# Nanobody mutations at a plastocyanin interface

The target is plastocyanin from Gammaproteobacteria.

Target sequence: MIRMSPTLLCGMLLVLATGVRAGGEPVEITIRDYAFQPAAITVPAGTTVRWVNREKRQYHSVWFEALGEPEPDYIFPEESYERSFDSPGEFPYRCGPHPEMRGMVTVSE

Starting nanobody, numbered sequentially along the chain like the target: EVQLVESGGGLVQAGGSLRLSCVASGITISSHVIAWYRQPPGNERDWVATIVGSRTYYADSVKGRFTVSRDNAKNTLYLQMNSLEPEDTATYYCWDWNAGIWGQGTLVTVSS

Folding the sequences together gives this model.
Amino acid sequence: MIRMSPTLLCGMLLVLATGVRAGGEPVEITIRDYAFQPAAITVPAGTTVRWVNREKRQYHSVWFEALGEPEPDYIFPEESYERSFDSPGEFPYRCGPHPEMRGMVTVSE
Amino acid sequence: EVQLVESGGGLVQAGGSLRLSCVASGITISSHVIAWYRQPPGNERDWVATIVGSRTYYADSVKGRFTVSRDNAKNTLYLQMNSLEPEDTATYYCWDWNAGIWGQGTLVTVSS
């Protein structure tokens, strides 16, 4: 079961094959009980993180407010949001509607 | 209780430099995510820069001209502003993201 074929195929269809990743699945963070689970993660550069809202009724969001980003769209129950982290750094975030719900993505070299 | 007090604002000629200070109390500033924002007259607050641990992040409009630094012994965050332009005129605020607390601001006026 292999992802290598799609990356090699991009080379044939011109220059879109720049993003070859020897990767696994996105790293998943569960949003449940008014919390990001886990609240803090460390991942290597090039990782895609997926937040999945597993609440029954409550919407949430993943807002990198402290980095000057605008307030994002909400993530409703059963929806998800993905973000790729290509550069090392520290990326604090919170839920927009719920300021006490905080998280951190640390991206290692 | 958490307090942030900005200082160092004033009138400066275009091309000049100014250093702002943000003195924190009630927290250890190195353990928090702290940012600088500015509010130009008649406009909304704009993000300027943020320090997280040892990493600093800047708005494109200030990159290469502004530098954030921190003095942990004084529990103080600094914003060094160089090559100032009239468009940098604003009230500058520090903001503690963890505590949700703003300082009262310090006015910077850049004349041409």
């Amino acid at each position: 079961m292999i992802r290598m074929s799609p990356t090699l195929l991009c080379g044939m269809l011109l220059v879109l094959a720049t993003g070859v990743r020897a990767g696994g699945e996105p790293v998943e963070i569960t949003i449940r009980d008014y919390a990001f689970q886990p609240a803090a993660i460390t991942v290597p550069a090039g990782t895609t993180v997926r937040w999945v809202n597993r609440e029954k009724r409550q919407y949430h969001s993943v807002w990198f407010e402290a980095l000057g980003e605008p307030e994002p769209d909400y993530i409703f129950p059963e929806e998800s949001y993905e973000r790729s982290f290509d550069s090392p750094g520290e990326f604090p975030y919170r839920c927009g509607p719920h300021p006490e719900m905080r998280g951190m993505v640390t991206v290692s070299e | 209780e958490v307090q942030l007090v900005e200082s160092g604002g004033g009138l400066v000629q275009a091309g000049g430099s100014l250093r702002l200070s943000c003195v924190a109390s009630g927290i250890t500033i190195s353990s928090h995510v702290i940012a600088w924002y500015r509010q130009p007259p008649g406009n909304e607050r704009d993000w300027v820069a943020t320090i997280v641990g040892s990493r600093t992040y800047y708005a494109d409009s200030v990159k290469g001209r502004f530098t954030v630094s921190r003095d942990n012994a004084k529990n103080t965050l600094y914003l060094q502003m160089n090559s100032l332009e009239p468009e940098d005129t604003a009230t500058y605020y520090c903001w503690d993201w963890n505590a949700g607390i703003w300082g009262q601001g310090t006015l910077v006026t850049v004349s041409s």

All structures and effects described here are computed from models of the binding interface, and none is measured.

## The CDR2 and CDR3 loops

The first candidate carries the binder mutations Y57I and N98I, and predicted binding is sharply reduced. In the starting nanobody, Y57 in CDR2 rests on target L67 and hydrogen-bonds to the backbone of target E90, while the backbone of N98 in CDR3 bonds to target R102. Isoleucine has no hydroxyl to replace tyrosine's, but the candidate cannot be placed reliably, leaving the cause uncertain. The starting sequence remains the working design.

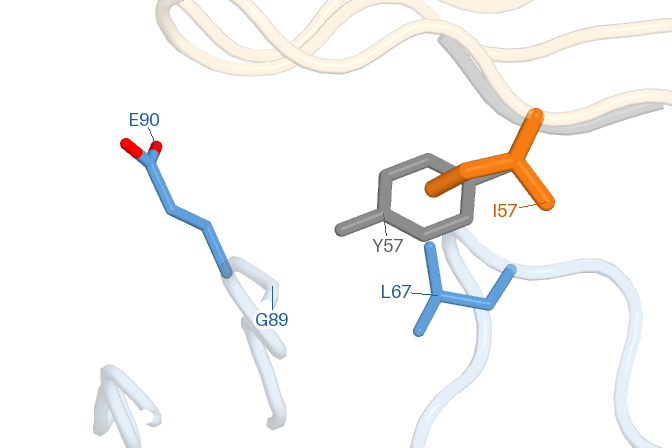
Y57I overlaid on the earlier pose near L67, G89 and E90, with the old side chain gray, the new one orange and target residues blue. The close-ups each come from a single predicted structure, whose polar contacts are dashed; the discussion ignores those that don't recur across predictions.

W97Y with A99I leaves computed binding essentially unchanged, and the pair is not kept. In CDR3, W97 lies against target A66, P92, Y93, R94 and R102. Tyrosine keeps the packing on A66, P92 and Y93, and the backbones of Y97 and I99 bond to target R102, which A99 only grazed. Binder Y37 and W102 also gain hydrogen bonds, to target E65 and E100 respectively. These additions may offset the smaller ring.

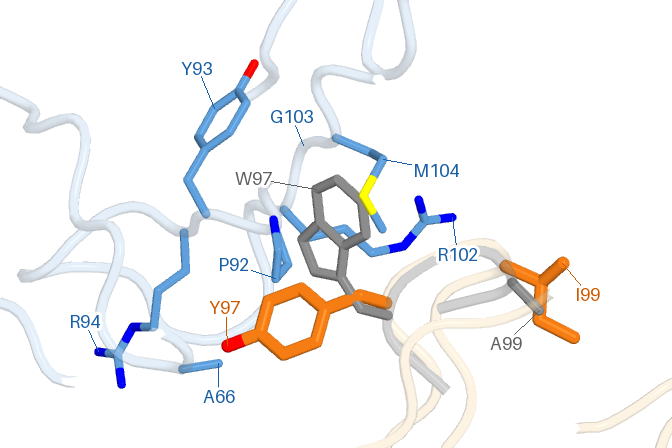
W97Y and A99I with target A66, P92, Y93, R94 and R102.

With R55W and W97I, the modelled interaction gets weaker. W55 in CDR2 retains arginine's packing on target P88 and G89 and adds E90, but I97 reaches only target A66. Losing the broad aromatic surface at position 97 is the likelier cause.

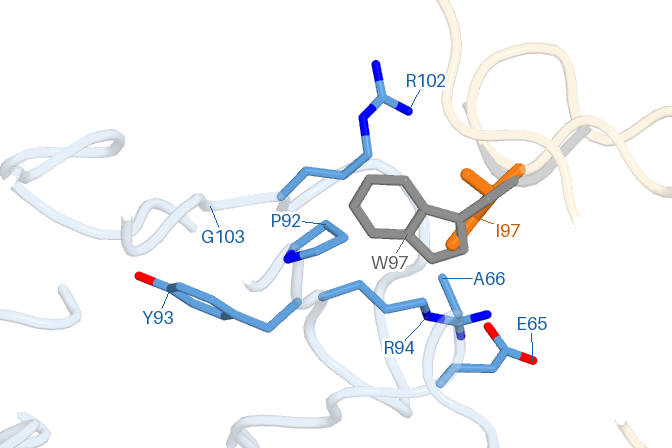
W97I with target A66, P92, Y93, R94 and R102.

Pairing R55L with W97I is computed to be strongly unfavorable. No dependable pose emerges, so the new contacts are unknown. Isoleucine presumably again leaves tryptophan's site underfilled, and leucine may compensate less than W55 does.

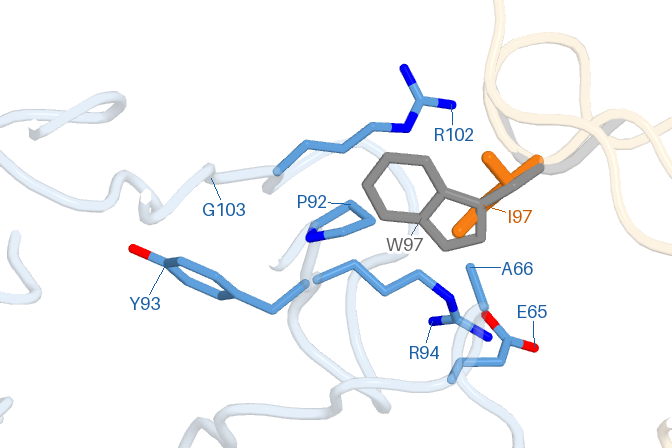
W97I overlaid on the earlier pose near target A66, P92, Y93 and R102.

Computed binding falls steeply for V33P with Y57Q. V33 in CDR1 normally touches target P92. Proline could distort that loop, while glutamine removes the ring that lies on target L67, but the model settles on no clear arrangement and neither mutation is isolated.

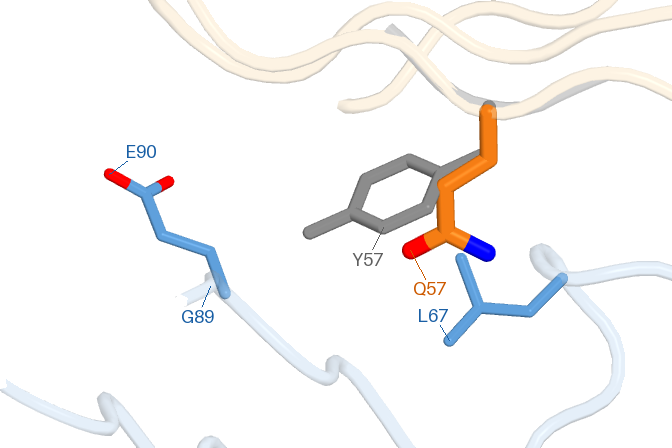
Y57Q overlaid on the earlier pose near target L67, G89 and E90.

T50D and N98D together make the modelled interaction much weaker, with no trustworthy pose. T50 in CDR2 packs against target A66 and hydrogen-bonds to its backbone. A carboxylate may be costly to bury in this largely nonpolar spot, although D98 could also contribute.

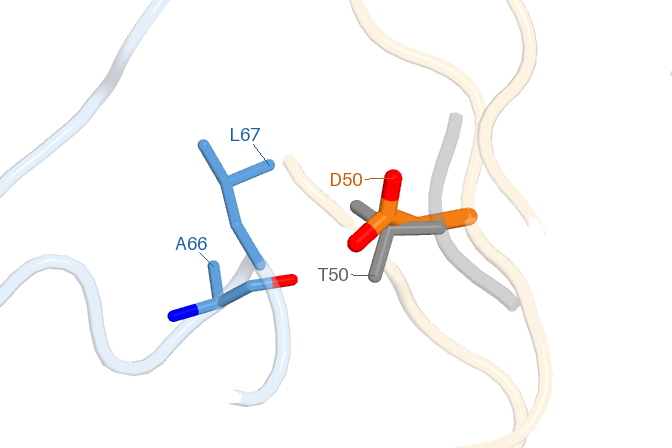
T50D overlaid on the earlier pose near target A66 and L67.

## Around target R102 and L67

N98R alone reduces predicted binding. The backbone hydrogen bond to target R102 survives, so the contacts do not explain the decline. Placing another positive charge near that arginine is one possible cause.

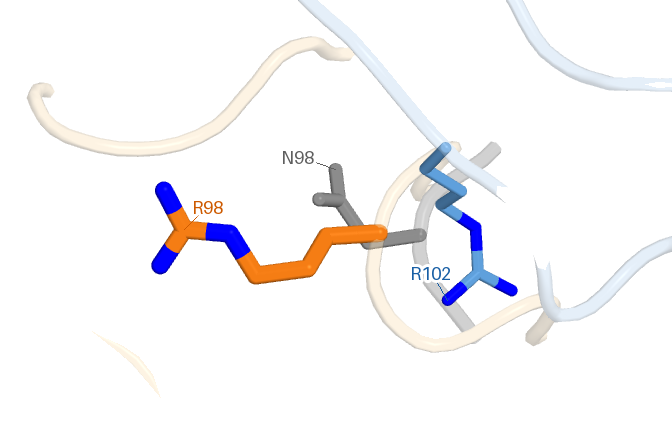
N98R with target R102.

W97P, also tested alone, is computed to be highly unfavorable and leaves the nanobody without a well-defined position. Proline removes the indole that spans the target from A66 to R102 and also constrains the CDR3 backbone. Either effect could account for the loss.

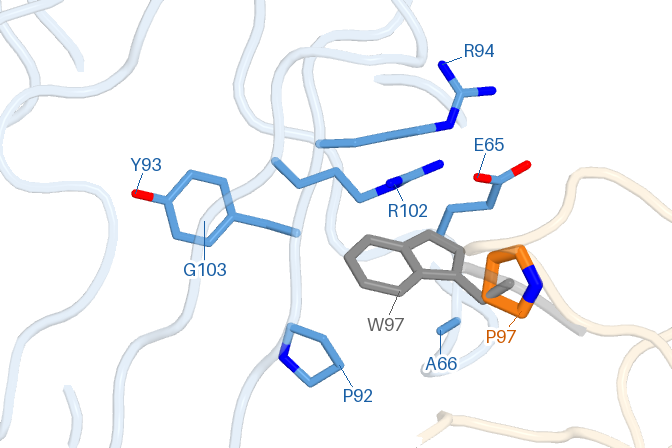
W97P overlaid on the earlier pose near target A66, P92, Y93, R94 and R102.

For Y57H with A99I, computed binding drops a long way, and the placement is unreliable. A99I appeared earlier in a neutral candidate, which casts more suspicion on histidine. Its shorter, more polar ring may be unable to serve both target L67 and the E90 backbone.

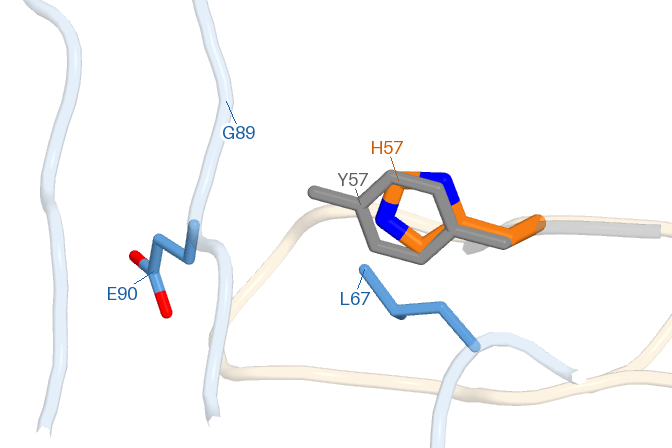
Y57H overlaid on the earlier pose near target L67, G89 and E90.

N98E makes little difference to predicted binding and is not adopted. E98 has no persistent contact with the target, so the original backbone bond from this position to target R102 appears dispensable.

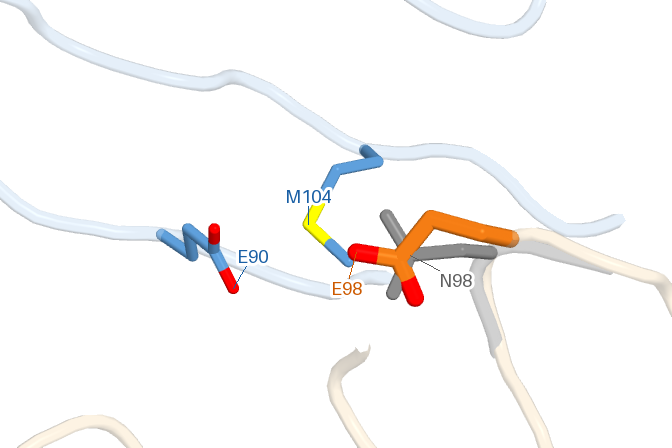
N98E with target E90 and M104.

Combining Y57H with N98I greatly weakens the modelled interaction. Tyrosine's contacts with target L67 and E90 and asparagine's bond to target R102 have no reliable counterparts to inspect. Since the R102 bond seems expendable, position 57 is the more plausible source, though an effect of I98 is not excluded.

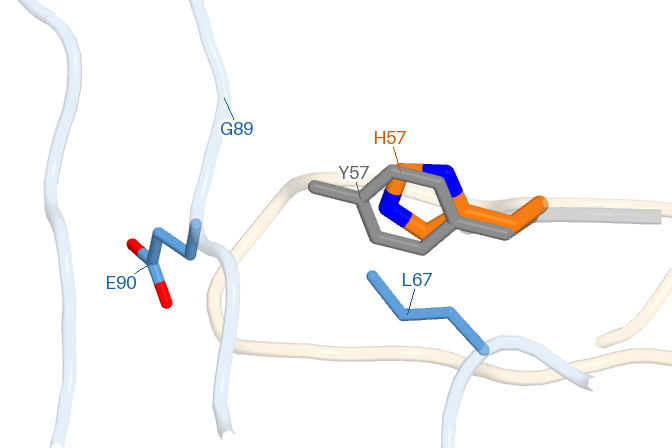
Y57H superposed on the earlier pose beside target L67, G89 and E90.

## CDR2 along the target's E90 strand

Predicted binding is reduced by R55N with Y57M. M57 still lies on target L67 but loses the bond to the E90 backbone. N55 only brushes target G89 and E90, whereas arginine packed on P88 and G89, and binder T50 no longer packs on target A66. CDR2 appears to sit more loosely overall.

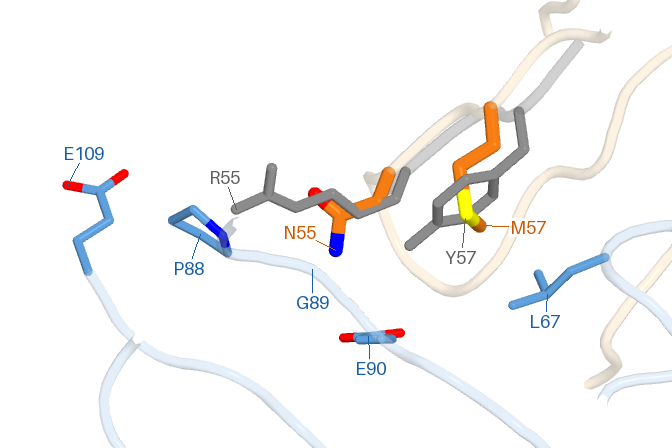
Y57M and R55N with target L67, P88, G89 and E90.

T50V with G53F has no clear effect on computed binding and is set aside. Valine loses threonine's hydrogen bond and makes only faint contact with target A66 and L67, and binder V33 loses its packing on target P92. F53 in CDR2 covers target E90 and M104, where glycine scarcely reached E90. The gains and losses may cancel.

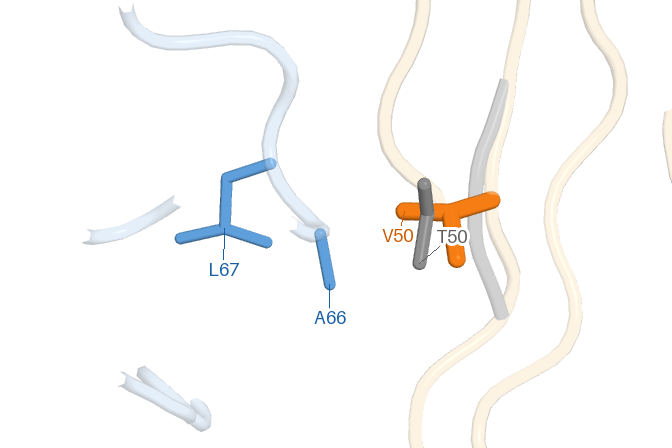
T50V with target A66 and L67.

The modelled interaction gets far weaker with V52L and Y57R. V52 in CDR2 fits against target E90 and P92, where leucine might be too bulky, and arginine brings a charge to the site beside target L67. Both explanations are tentative because the pose is unresolved.

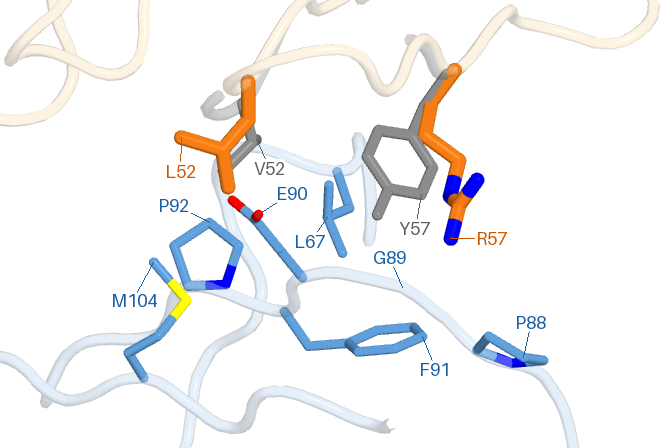
Y57R and V52L overlaid on the earlier pose near target L67, E90, F91 and P92.

G53D with Y57N lowers computed binding. D53 gains a hydrogen bond to the backbone of target E90 but puts its negative charge close to that glutamate. N57 keeps contact with target L67 while losing tyrosine's bond to E90. Repulsion and the missing ring could both contribute.

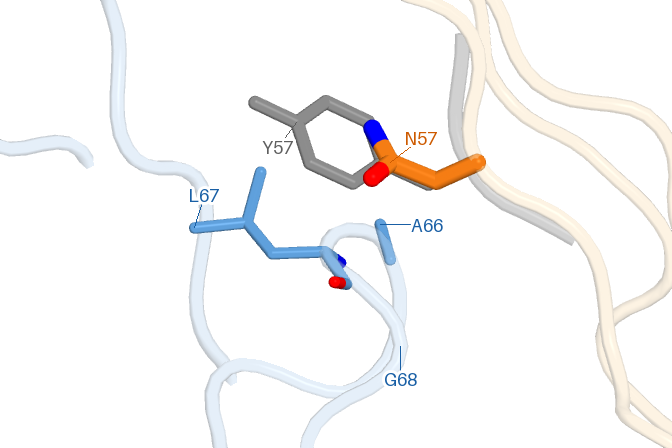
Y57N with target A66, L67 and G68.

Y57S with A99M is computed to be very unfavorable, and no convincing pose is found. Serine has a hydroxyl but is probably too short to bridge target L67 and E90. The effect of methionine, at a position that only grazed target R102, cannot be separated out.

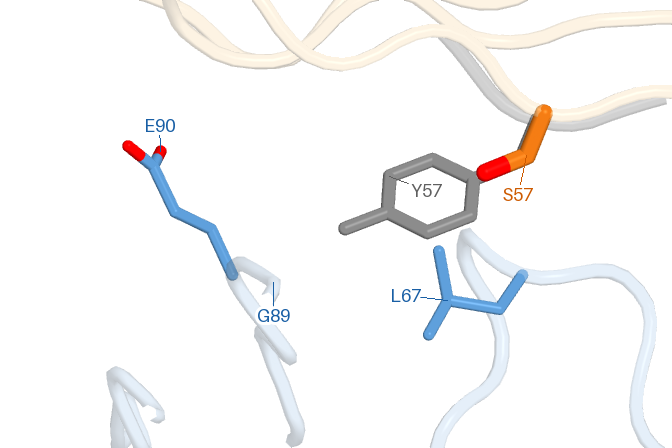
Y57S overlaid on the earlier pose near target L67, G89 and E90.

## The target's charged residues and the L67 site

With Y57W and G100Y, predicted binding is improved, and this candidate becomes the working design. W57 packs on target L67 and F91, though without the E90 backbone bond. In CDR3, where G100 had no lasting contact, Y100 hydrogen-bonds to target E65 and R94 and packs on R94 and R102. Tyrosine suits such a patch because its ring can lie along arginine side chains while its hydroxyl both donates and accepts hydrogen bonds. Binder R55 also gains a bond to the backbone of target P88, and the W97 backbone gains one to target R102. The two mutations share the result.

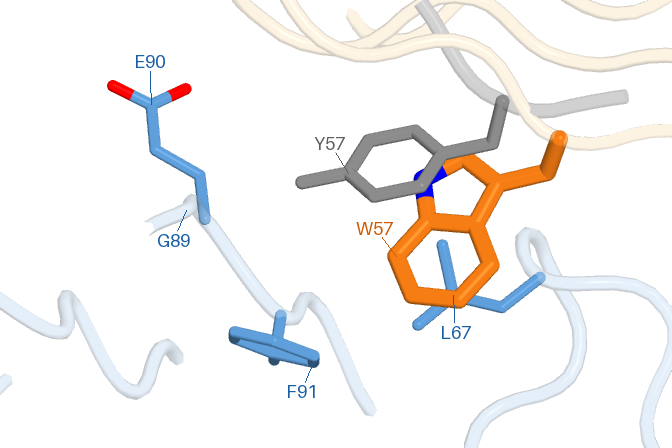
Y57W with target L67, G89, E90 and F91.

Adding G53K and R55V makes the modelled interaction stronger, and both are carried forward. K53 packs on target E90 and forms a salt bridge with it, offering the complementary charge where D53 offered a like one. V55 exchanges arginine's bond to the target P88 backbone for packing on G89 and E90. Binder W57 now bonds to the target E90 backbone and W97 to target E65, while W95 loses its packing on target A66. The salt bridge is a plausible contributor, but it is not tested alone.

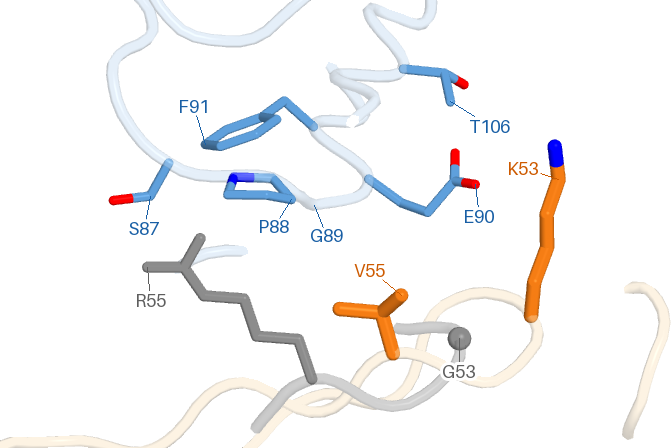
R55V and G53K with target P88, G89, E90 and F91.

The reversion W57Y raises computed binding and is retained. By this stage W57 packs on target L67, G89 and F91 and bonds to the E90 backbone. Tyrosine keeps only the L67 packing and the hydrogen bond, so the contacts do not account for the gain. The result suggests that G100Y, rather than Y57W, supplied the earlier improvement, although the neighboring residues have since changed.

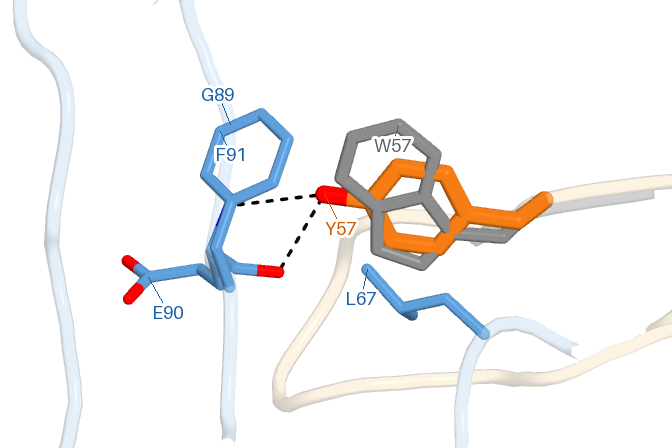
W57Y with target L67, G89, E90 and F91.

## What the target favors

The best design differs from the start by G53K, R55V and G100Y. Its predicted binding is greatly improved, and its interface is modelled with confidence.

Final sequence: EVQLVESGGGLVQAGGSLRLSCVASGITISSHVIAWYRQPPGNERDWVATIVKSVTYYADSVKGRFTVSRDNAKNTLYLQMNSLEPEDTATYYCWDWNAYIWGQGTLVTVSS

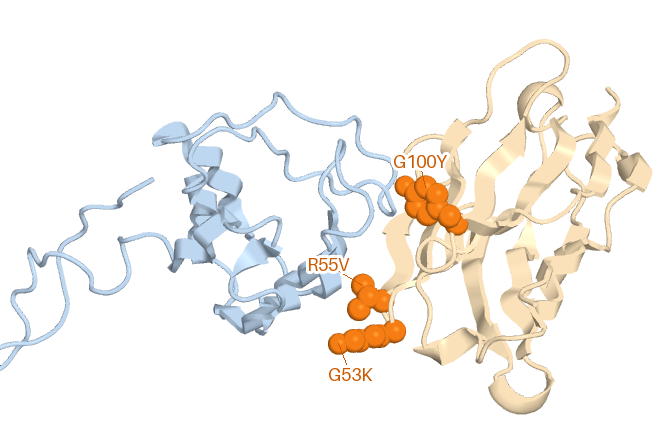
The final complex, with the target pale blue, the binder pale orange and side chains that differ from the start as orange spheres.

The predictions favor aromatic residues at binder positions 57, 97 and 100. Y57 spans target L67 and the E90 backbone, and it outperforms tryptophan in a direct comparison. W97 covers the target surface from A66 across P92 and Y93 to R94 and R102, with tyrosine tolerated in one paired candidate. Y100 adds packing and hydrogen bonds at target E65 and R94.

Beside target E90, the favored combination is a positive K53 and a compact, nonpolar V55. Supporting contacts come from binder V33 and V52 on target P92, T50 on A66, framework W47 on L67 and G68, and W95 on E65.

The predictions disfavor isoleucine or proline at binder position 97 and arginine at 98. Candidates with anything other than tyrosine or tryptophan at 57 consistently lose predicted binding, as do those with aspartate at 50 or 53, proline at 33 or leucine at 52. Each of those substitutions comes with a second mutation, so its individual cost remains uncertain.